# A nanobody on the helical face of a DUF465 protein

The surface this nanobody covers is built from helices and mixes aliphatic and aromatic side chains with polar and charged ones. It belongs to a DUF465 domain-containing protein from a Gammaproteobacteria bacterium, and the sequence may represent just one domain.

Target sequence: MFESDHSVVQRLLDSNDEFRRLYEKHSELNSRVDQANAGLLVMDDTELENIKKQKLHLRDQMYRIIHSQRSVATSTA

Starting nanobody: EVQLLESGGGLVQPGGSLRLSCAASGRTSNLLGMAWFRQAPGKERELVSEILAVLGPYYADSVKGRFTISRDNSKNTLYLQMNSLKPEDTAVYYCNAKTLSGGRRYDYWGQGTLVTVSS

All structures and binding effects described here are inferred by computation, not observed in experiments. Numbering runs sequentially along each chain, without an antibody numbering scheme. Each round applies one or more swaps to the baseline, the best design up to that point.

## The binding loops and the CDR3 edge

Round 1 makes three swaps in the binder: G33T in CDR1, Y58N in CDR2 and L100S in CDR3. The starting design cannot be placed reliably on the target, so the old residues have no contacts to describe. The variant ranks better and becomes the baseline. N58 rests on target H6, T33 grazes target Q10, L13 and Y23, and S100 lies lightly against target R20 and E24. Serine plausibly suits those charged neighbours better than leucine, but the three effects cannot be separated.

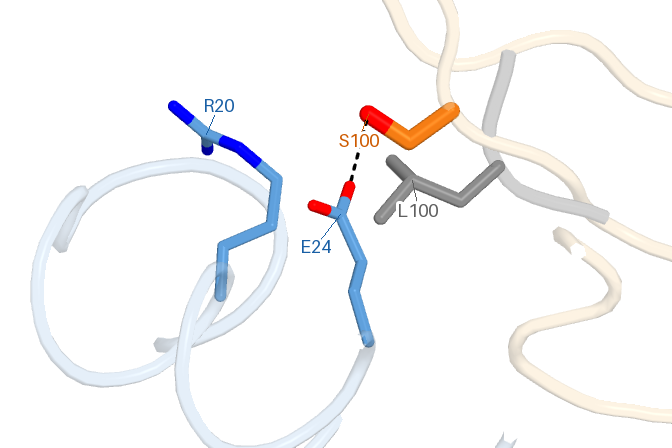
L100S beside target R20 and E24, with the old side chain in gray, the new one in orange and target residues in blue. These views use one predicted model apiece and draw its polar contacts as dashes; the text counts only contacts that most of the models share.

Round 2 tries R105M in CDR3. The arginine hydrogen-bonds to the side chain and backbone of target Q10, packs against L13 and D14, and forms a salt bridge with D14. The result is a predicted gain, and M105 is kept. Methionine lies against target L13 and R20, while the binder's G103 backbone gains a hydrogen bond to R20. Nonpolar packing and a better-seated loop seem to outweigh the lost polar bonds.

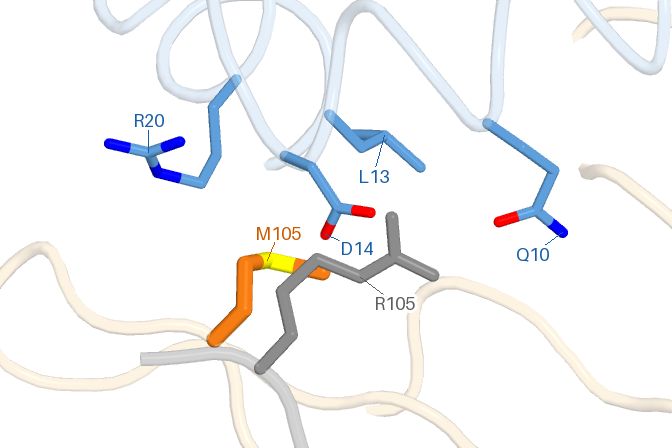
R105M with target Q10, L13, D14 and R20.

Round 3 puts glutamine at the same position, M105Q, replacing the methionine on target L13 and R20. It ranks worse, so methionine stays. Q105 still touches L13 and hydrogen-bonds to its backbone, but the R20 packing and the G103 bond to R20 disappear. An amide of similar length appears to be a poor substitute for the nonpolar thioether.

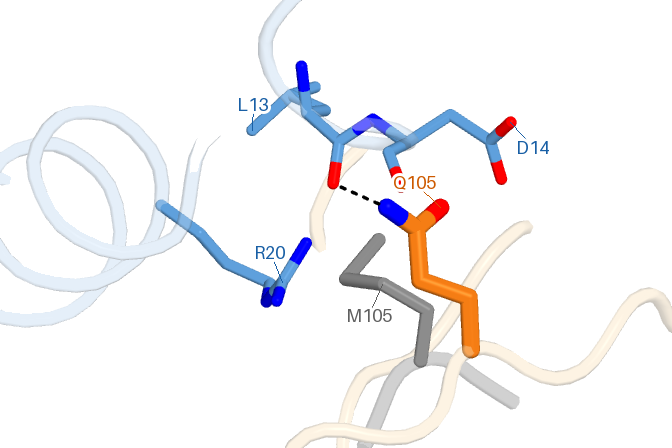
M105Q with target L13, D14 and R20.

## CDR1 and CDR2 around target H6 and Y23

In round 4, T33V replaces a threonine that only brushes target Q10, L13 and Y23. The ranking is essentially unchanged, and T33 remains. Valine makes the same faint contacts, and the binder's framework residue N73 picks up packing against target D34. The two side chains have nearly the same shape, and the hydroxyl seems to contribute little in this baseline.

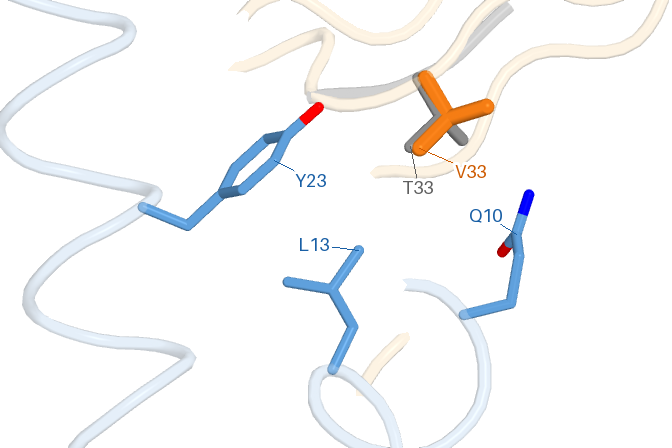
T33V with target Q10, L13 and Y23.

Round 5 pairs A53T with G56P in CDR2. Both old residues hydrogen-bond through their backbones, A53 to target Y23 and G56 to target H6. The pair ranks better and joins the baseline. Both bonds survive, and T53 adds packing against target Y23 and S27. Threonine may fill spare room while proline stiffens the loop, though neither is tested alone.

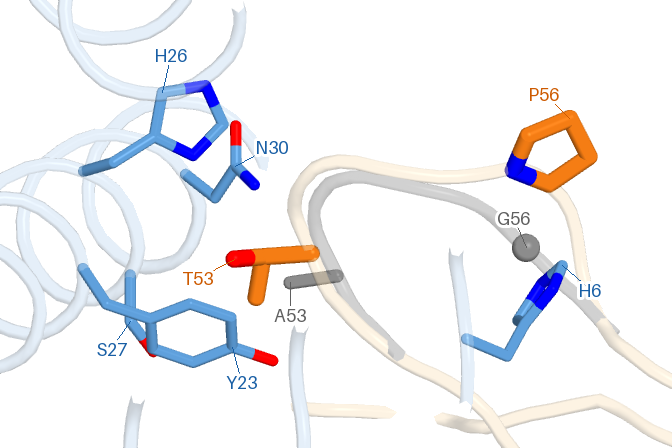
A53T and G56P with target H6, Y23, H26, S27 and N30.

Round 6 combines L31G, L55F and G103D. Binder L31 skims target S27, L55 packs against target D5, H6 and V9, and the G103 backbone bonds to target R20. A large predicted loss follows, and all three are dropped. The binder adopts a different pose, with G31 just reaching target R59, F55 on target D60, Q61 and R64, and D103 bonded to target S27. With the whole interface rearranged, these contacts cannot show which swap is responsible.

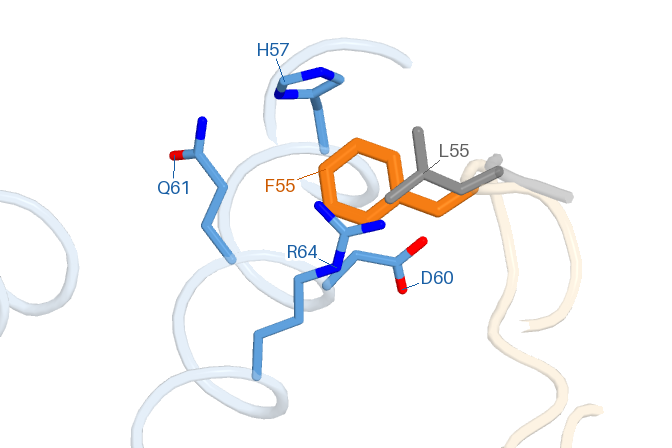
L55F with target H57, D60, Q61 and R64, the old binder laid onto the new pose.

## Contacts across CDR2 and CDR3

Round 7 tests S100N, where the serine now packs against target E24 and hydrogen-bonds to it. This variant ranks worse, leaving S100 in place. Asparagine keeps the E24 bond and also touches target R20, but the binder's G103 loses its bond to R20. The larger side chain may crowd the spot where the loop backbone meets that arginine.

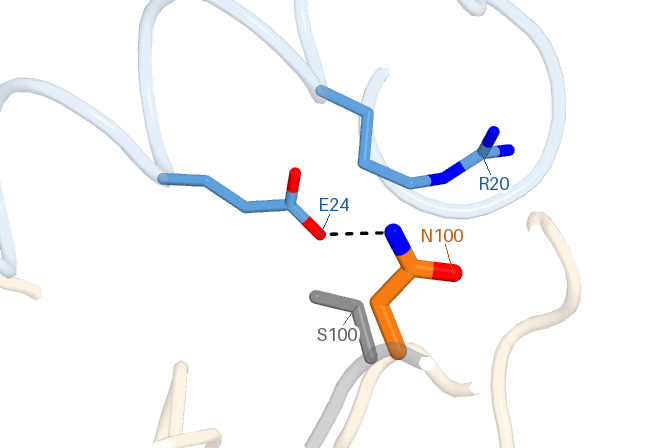
S100N with target R20 and E24.

Round 8 brings together T33D, E50Y and L52I. Binder T33 lightly touches target Q10, L13 and Y23, E50 hydrogen-bonds to target Q10, and L52 packs against target H6 and V9. The design ranks far worse and is set aside. It has no reliable pose, so there are no new contacts to read. A charge near L13, a bulky ring beside Q10 or altered branching against V9 could each be at fault.

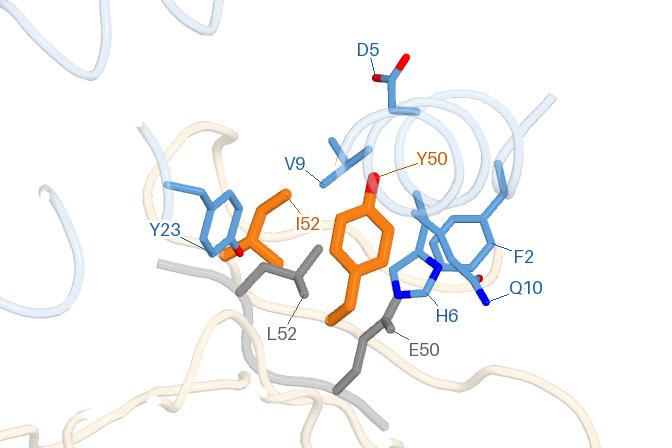
L52I and E50Y with target F2, D5, H6, V9, Q10 and Y23.

Round 9 is the single swap V54G. The valine sits against target Y23, M62 and Y63, and its backbone hydrogen-bonds to Y63. The predicted loss is large, and valine is retained. The glycine variant cannot be docked with confidence. Removing the side chain probably empties a hydrophobic pocket and loosens CDR2, which suggests that this position anchors the binder.

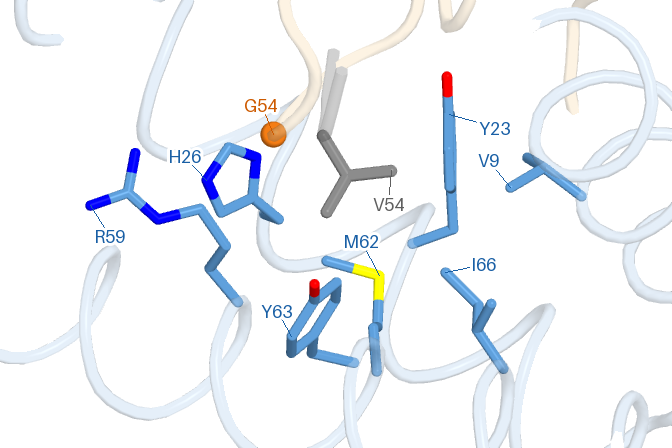
V54G with target V9, Y23, H26, R59, M62, Y63 and I66.

Round 10 returns to the methionine on target L13 and R20 with M105Y. Tyrosine ranks far worse and is not kept. It packs against target L13 and D14 and no longer reaches R20. The binder also loses the hydrogen bonds from K98 to target Q10 and from G103 to target R20. The rigid ring seems to disturb its CDR3 neighbours where a flexible chain fits between them.

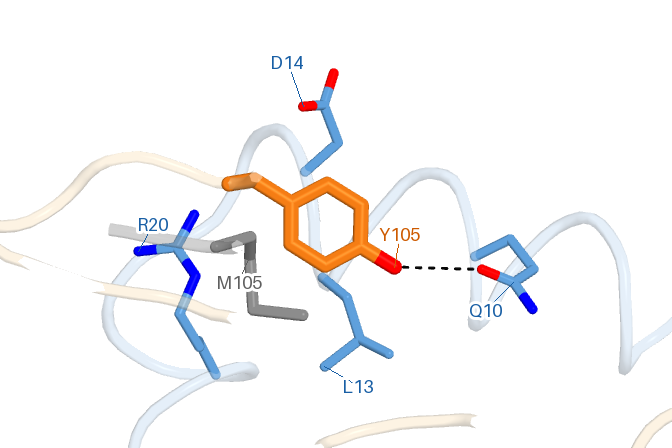
M105Y with target Q10, L13, D14 and R20.

Round 11 makes K98R in CDR3, where the lysine hydrogen-bonds to target Q10. This brings a predicted gain, and R98 enters the baseline. Arginine preserves the Q10 bond and adds a salt bridge to target D14. Its broad guanidinium group can probably serve both partners at once. D14 thus regains the charge partner it lost in round 2, while M105 stays in place.

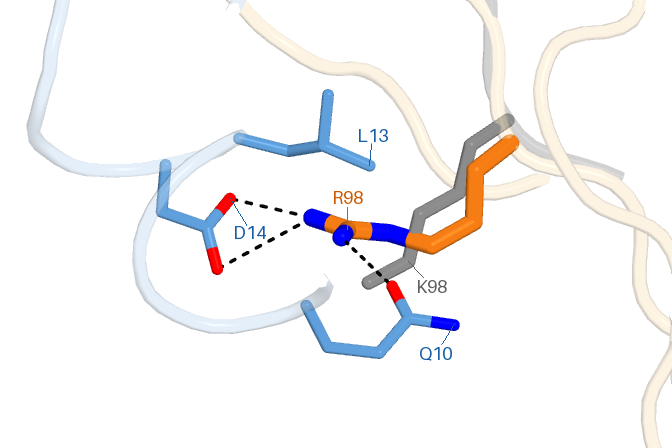
K98R with target Q10, L13 and D14.

Round 12 applies L32P, L52F and R98P. Binder L32 packs against target Y23 and E24 and bonds to Y23 through its backbone. L52 lies on target H6 and V9, and R98 engages target Q10 and D14. The combination ranks far worse and is discarded. The pose changes, putting P32 on target R59 and Y63, F52 on target D60, Y63 and R64, and P98 on target Y63 and H67. Proline lacks both a backbone NH and a charge, which could undo the earlier bonds, but three contact points change at once.

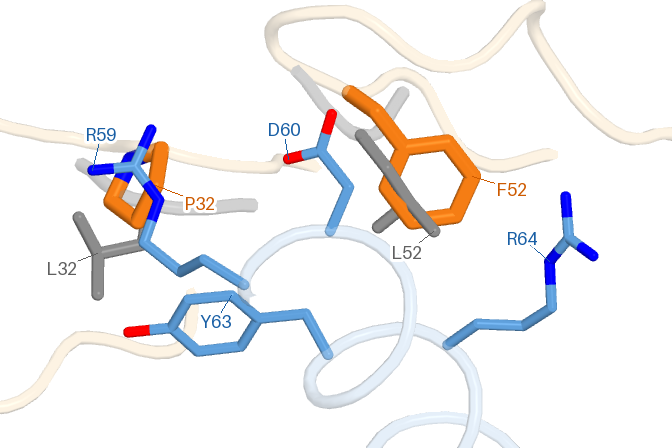
L32P and L52F with target R59, D60, Y63 and R64, the old binder laid onto the new pose.

Round 13 makes T53L, N58Y and R98K. In this baseline, T53 packs against target Y23, bonds to it through the backbone and hydrogen-bonds to target H26. N58 rests on target H6, and R98 holds target Q10 and D14. The outcome is a large predicted loss, so the baseline stands. L53 keeps the Y23 contacts and touches target S27 but loses the H26 bond, while K98 only grazes Q10. Y58 still meets H6, and binder E50 gains a bond to that histidine, yet binder L55 and P56 lose their hold on it. Round 11 suggests that lysine explains part of the loss, while the other shares are unknown.

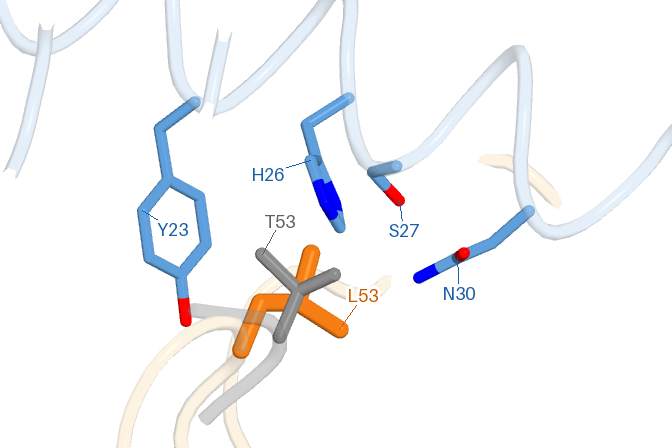
T53L with target Y23, H26, S27 and N30.

Round 14 groups E50D, V54F and G103I. Binder E50 bonds to target Q10, and the G103 backbone to target R20. V54 now packs against target V9, Y23, R59 and M62, with its backbone bonded to Y63. The variant ranks far worse, and none of the swaps is carried forward. No dependable pose emerges. Aspartate may be too short, phenylalanine too large or isoleucine too restrictive for the loop, and this round cannot distinguish among them.

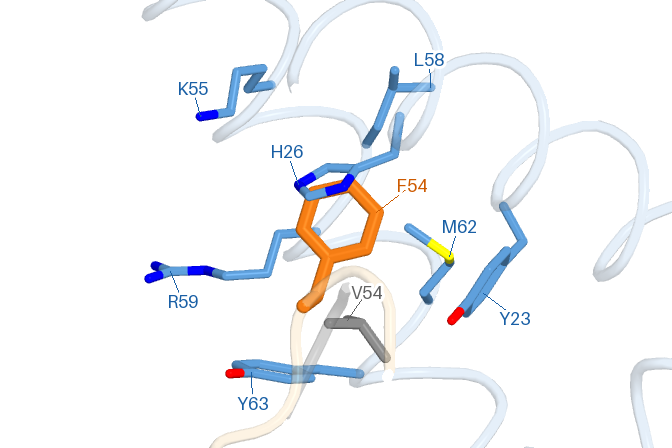
V54F with target Y23, H26, K55, L58, R59, M62 and Y63, the variant laid onto the earlier design's pose.

## The Y23 region and its rim

Round 15 changes only L32T in CDR1. The leucine covers target Y23 and E24 and makes a backbone hydrogen bond to Y23. A large predicted loss keeps leucine in the baseline. Threonine retains both kinds of contact with Y23 but no longer packs against E24, while binder S100 gains contact with target R20. The shorter, polar side chain probably buries less of this helix, although the modest change in contacts hardly explains the size of the loss.

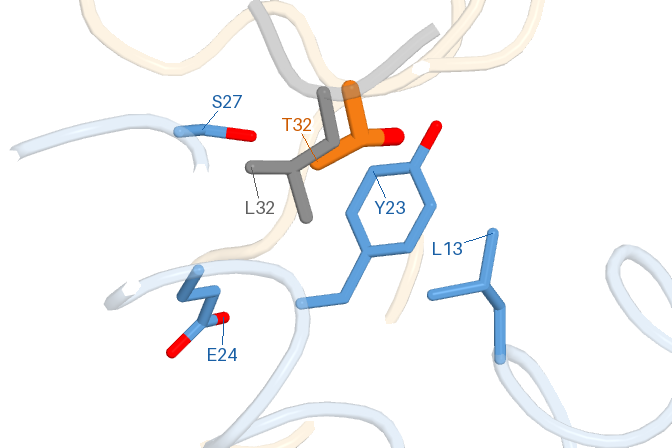
L32T with target L13, Y23, E24 and S27.

Round 16 makes three swaps among hydrophobic residues: L31I, L52M and V54I. Binder L31 skims target S27, and L52 lies on target H6 and V9. V54 contacts target V9, Y23, R59 and M62 and bonds to Y63 through its backbone. The set ranks better and becomes the baseline. I31 remains marginal, M52 extends its packing to target Q10, and I54 trades V9 for H26 while keeping its other contacts. Elsewhere in the binder, T33 gains a hydrogen bond to Q10, L55 exchanges V9 for Y63, and T53 stops packing against Y23. A snugger CDR2 is a reasonable inference, but the credit belongs to the set.

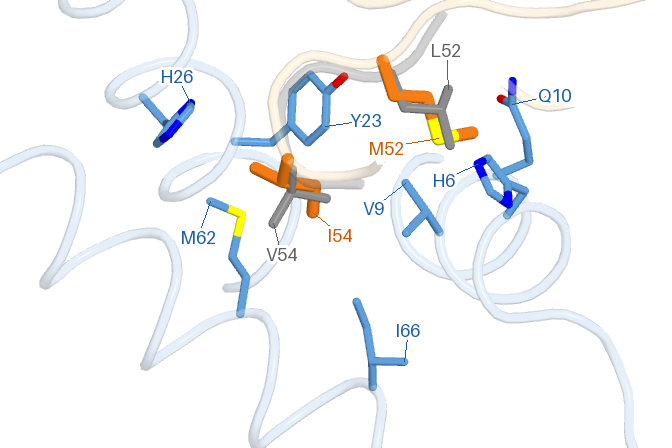
V54I and L52M with target H6, V9, Q10, Y23, H26, M62 and I66.

Round 17 tries I31H with P56N. Binder I31 hardly reaches target S27, and the P56 backbone bonds to target H6. The design ranks level with the baseline, which is retained. H31 makes no consistent target contact, and N56 keeps the backbone bond. Binder S29 gains a backbone bond to target S27 and packing against E28. Both positions look tolerant, probably because neither side chain contributes much contact, though opposing effects could cancel.

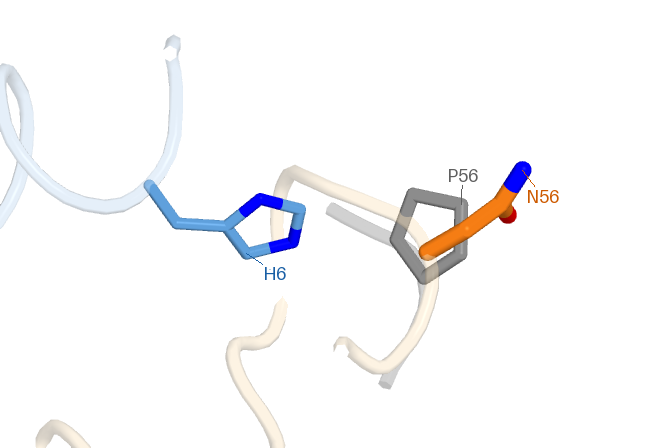
P56N with target H6.

Round 18 tests M105K, again replacing the methionine on target L13 and R20. It ranks far worse, and M105 stays. Lysine turns to target D14 and forms a salt bridge there, while binder R98 loses its own. Binder S100 also loses its packing on target E24 and G103 its bond to R20, although L55 regains contact with target V9. The lysine appears to compete with R98 for D14 while leaving L13 uncovered.

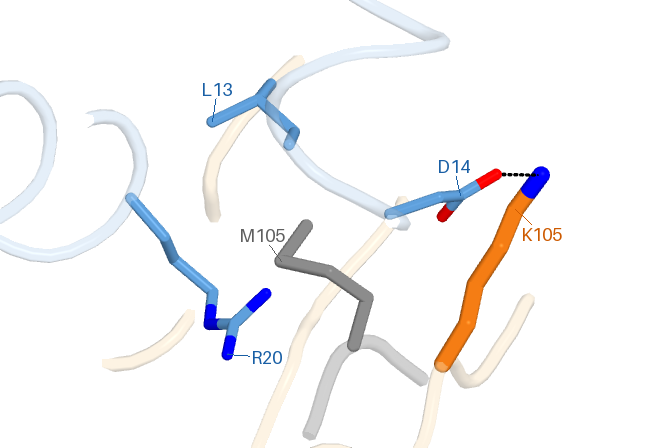
M105K with target L13, D14 and R20.

## What this target asks of a binder

The best design overall is the baseline from round 16. It ranks far better than the start and has a confidently predicted interface. It carries L31I, G33T, L52M, A53T, V54I, G56P, Y58N, K98R, L100S and R105M.

Final nanobody: EVQLLESGGGLVQPGGSLRLSCAASGRTSNILTMAWFRQAPGKERELVSEIMTILPPNYADSVKGRFTISRDNSKNTLYLQMNSLKPEDTAVYYCNARTSSGGRMYDYWGQGTLVTVSS

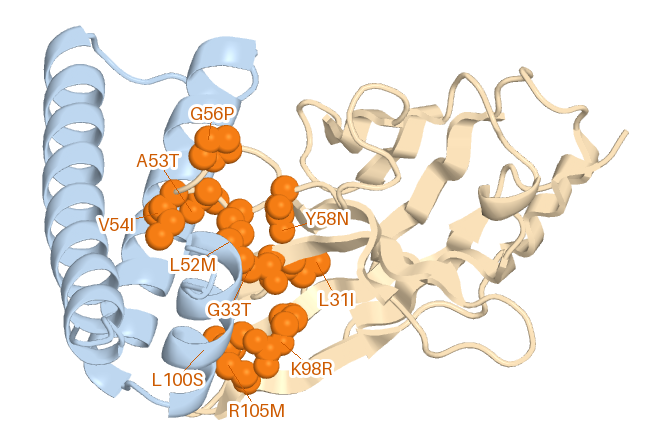
The whole final complex, with the target in pale blue, the binder in pale orange and side chains that differ from the start as orange spheres.

The predictions favor a hydrophobic core around target Y23. Binder position 54 suits a branched aliphatic residue, valine or isoleucine, against target Y23, R59 and M62, with its backbone bonded to Y63. Binder position 32 prefers leucine to threonine across target Y23 and E24. In the favored arrangement, binder T53 bonds to target Y23 and H26, while M52, L55, P56 and N58 surround target H6, and T33 and E50 bond to target Q10. The evidence for those supporting residues comes mostly from grouped swaps, and binder positions 31 and 56 appear to allow some variety.

In CDR3, the predictions favor arginine at 98 for target Q10 and D14, a small serine at 100 for target E24, and flexible, nonpolar methionine at 105 for target L13 and R20. Every alternative tried at 100 or 105 against a baseline with S100 and M105 ranks worse and loses the bond from the G103 backbone to target R20, so that bond is worth protecting. The predictions argue against emptying position 54, shortening position 32 to threonine, enlarging position 100, and placing an amide, an aromatic ring or a positive charge at 105.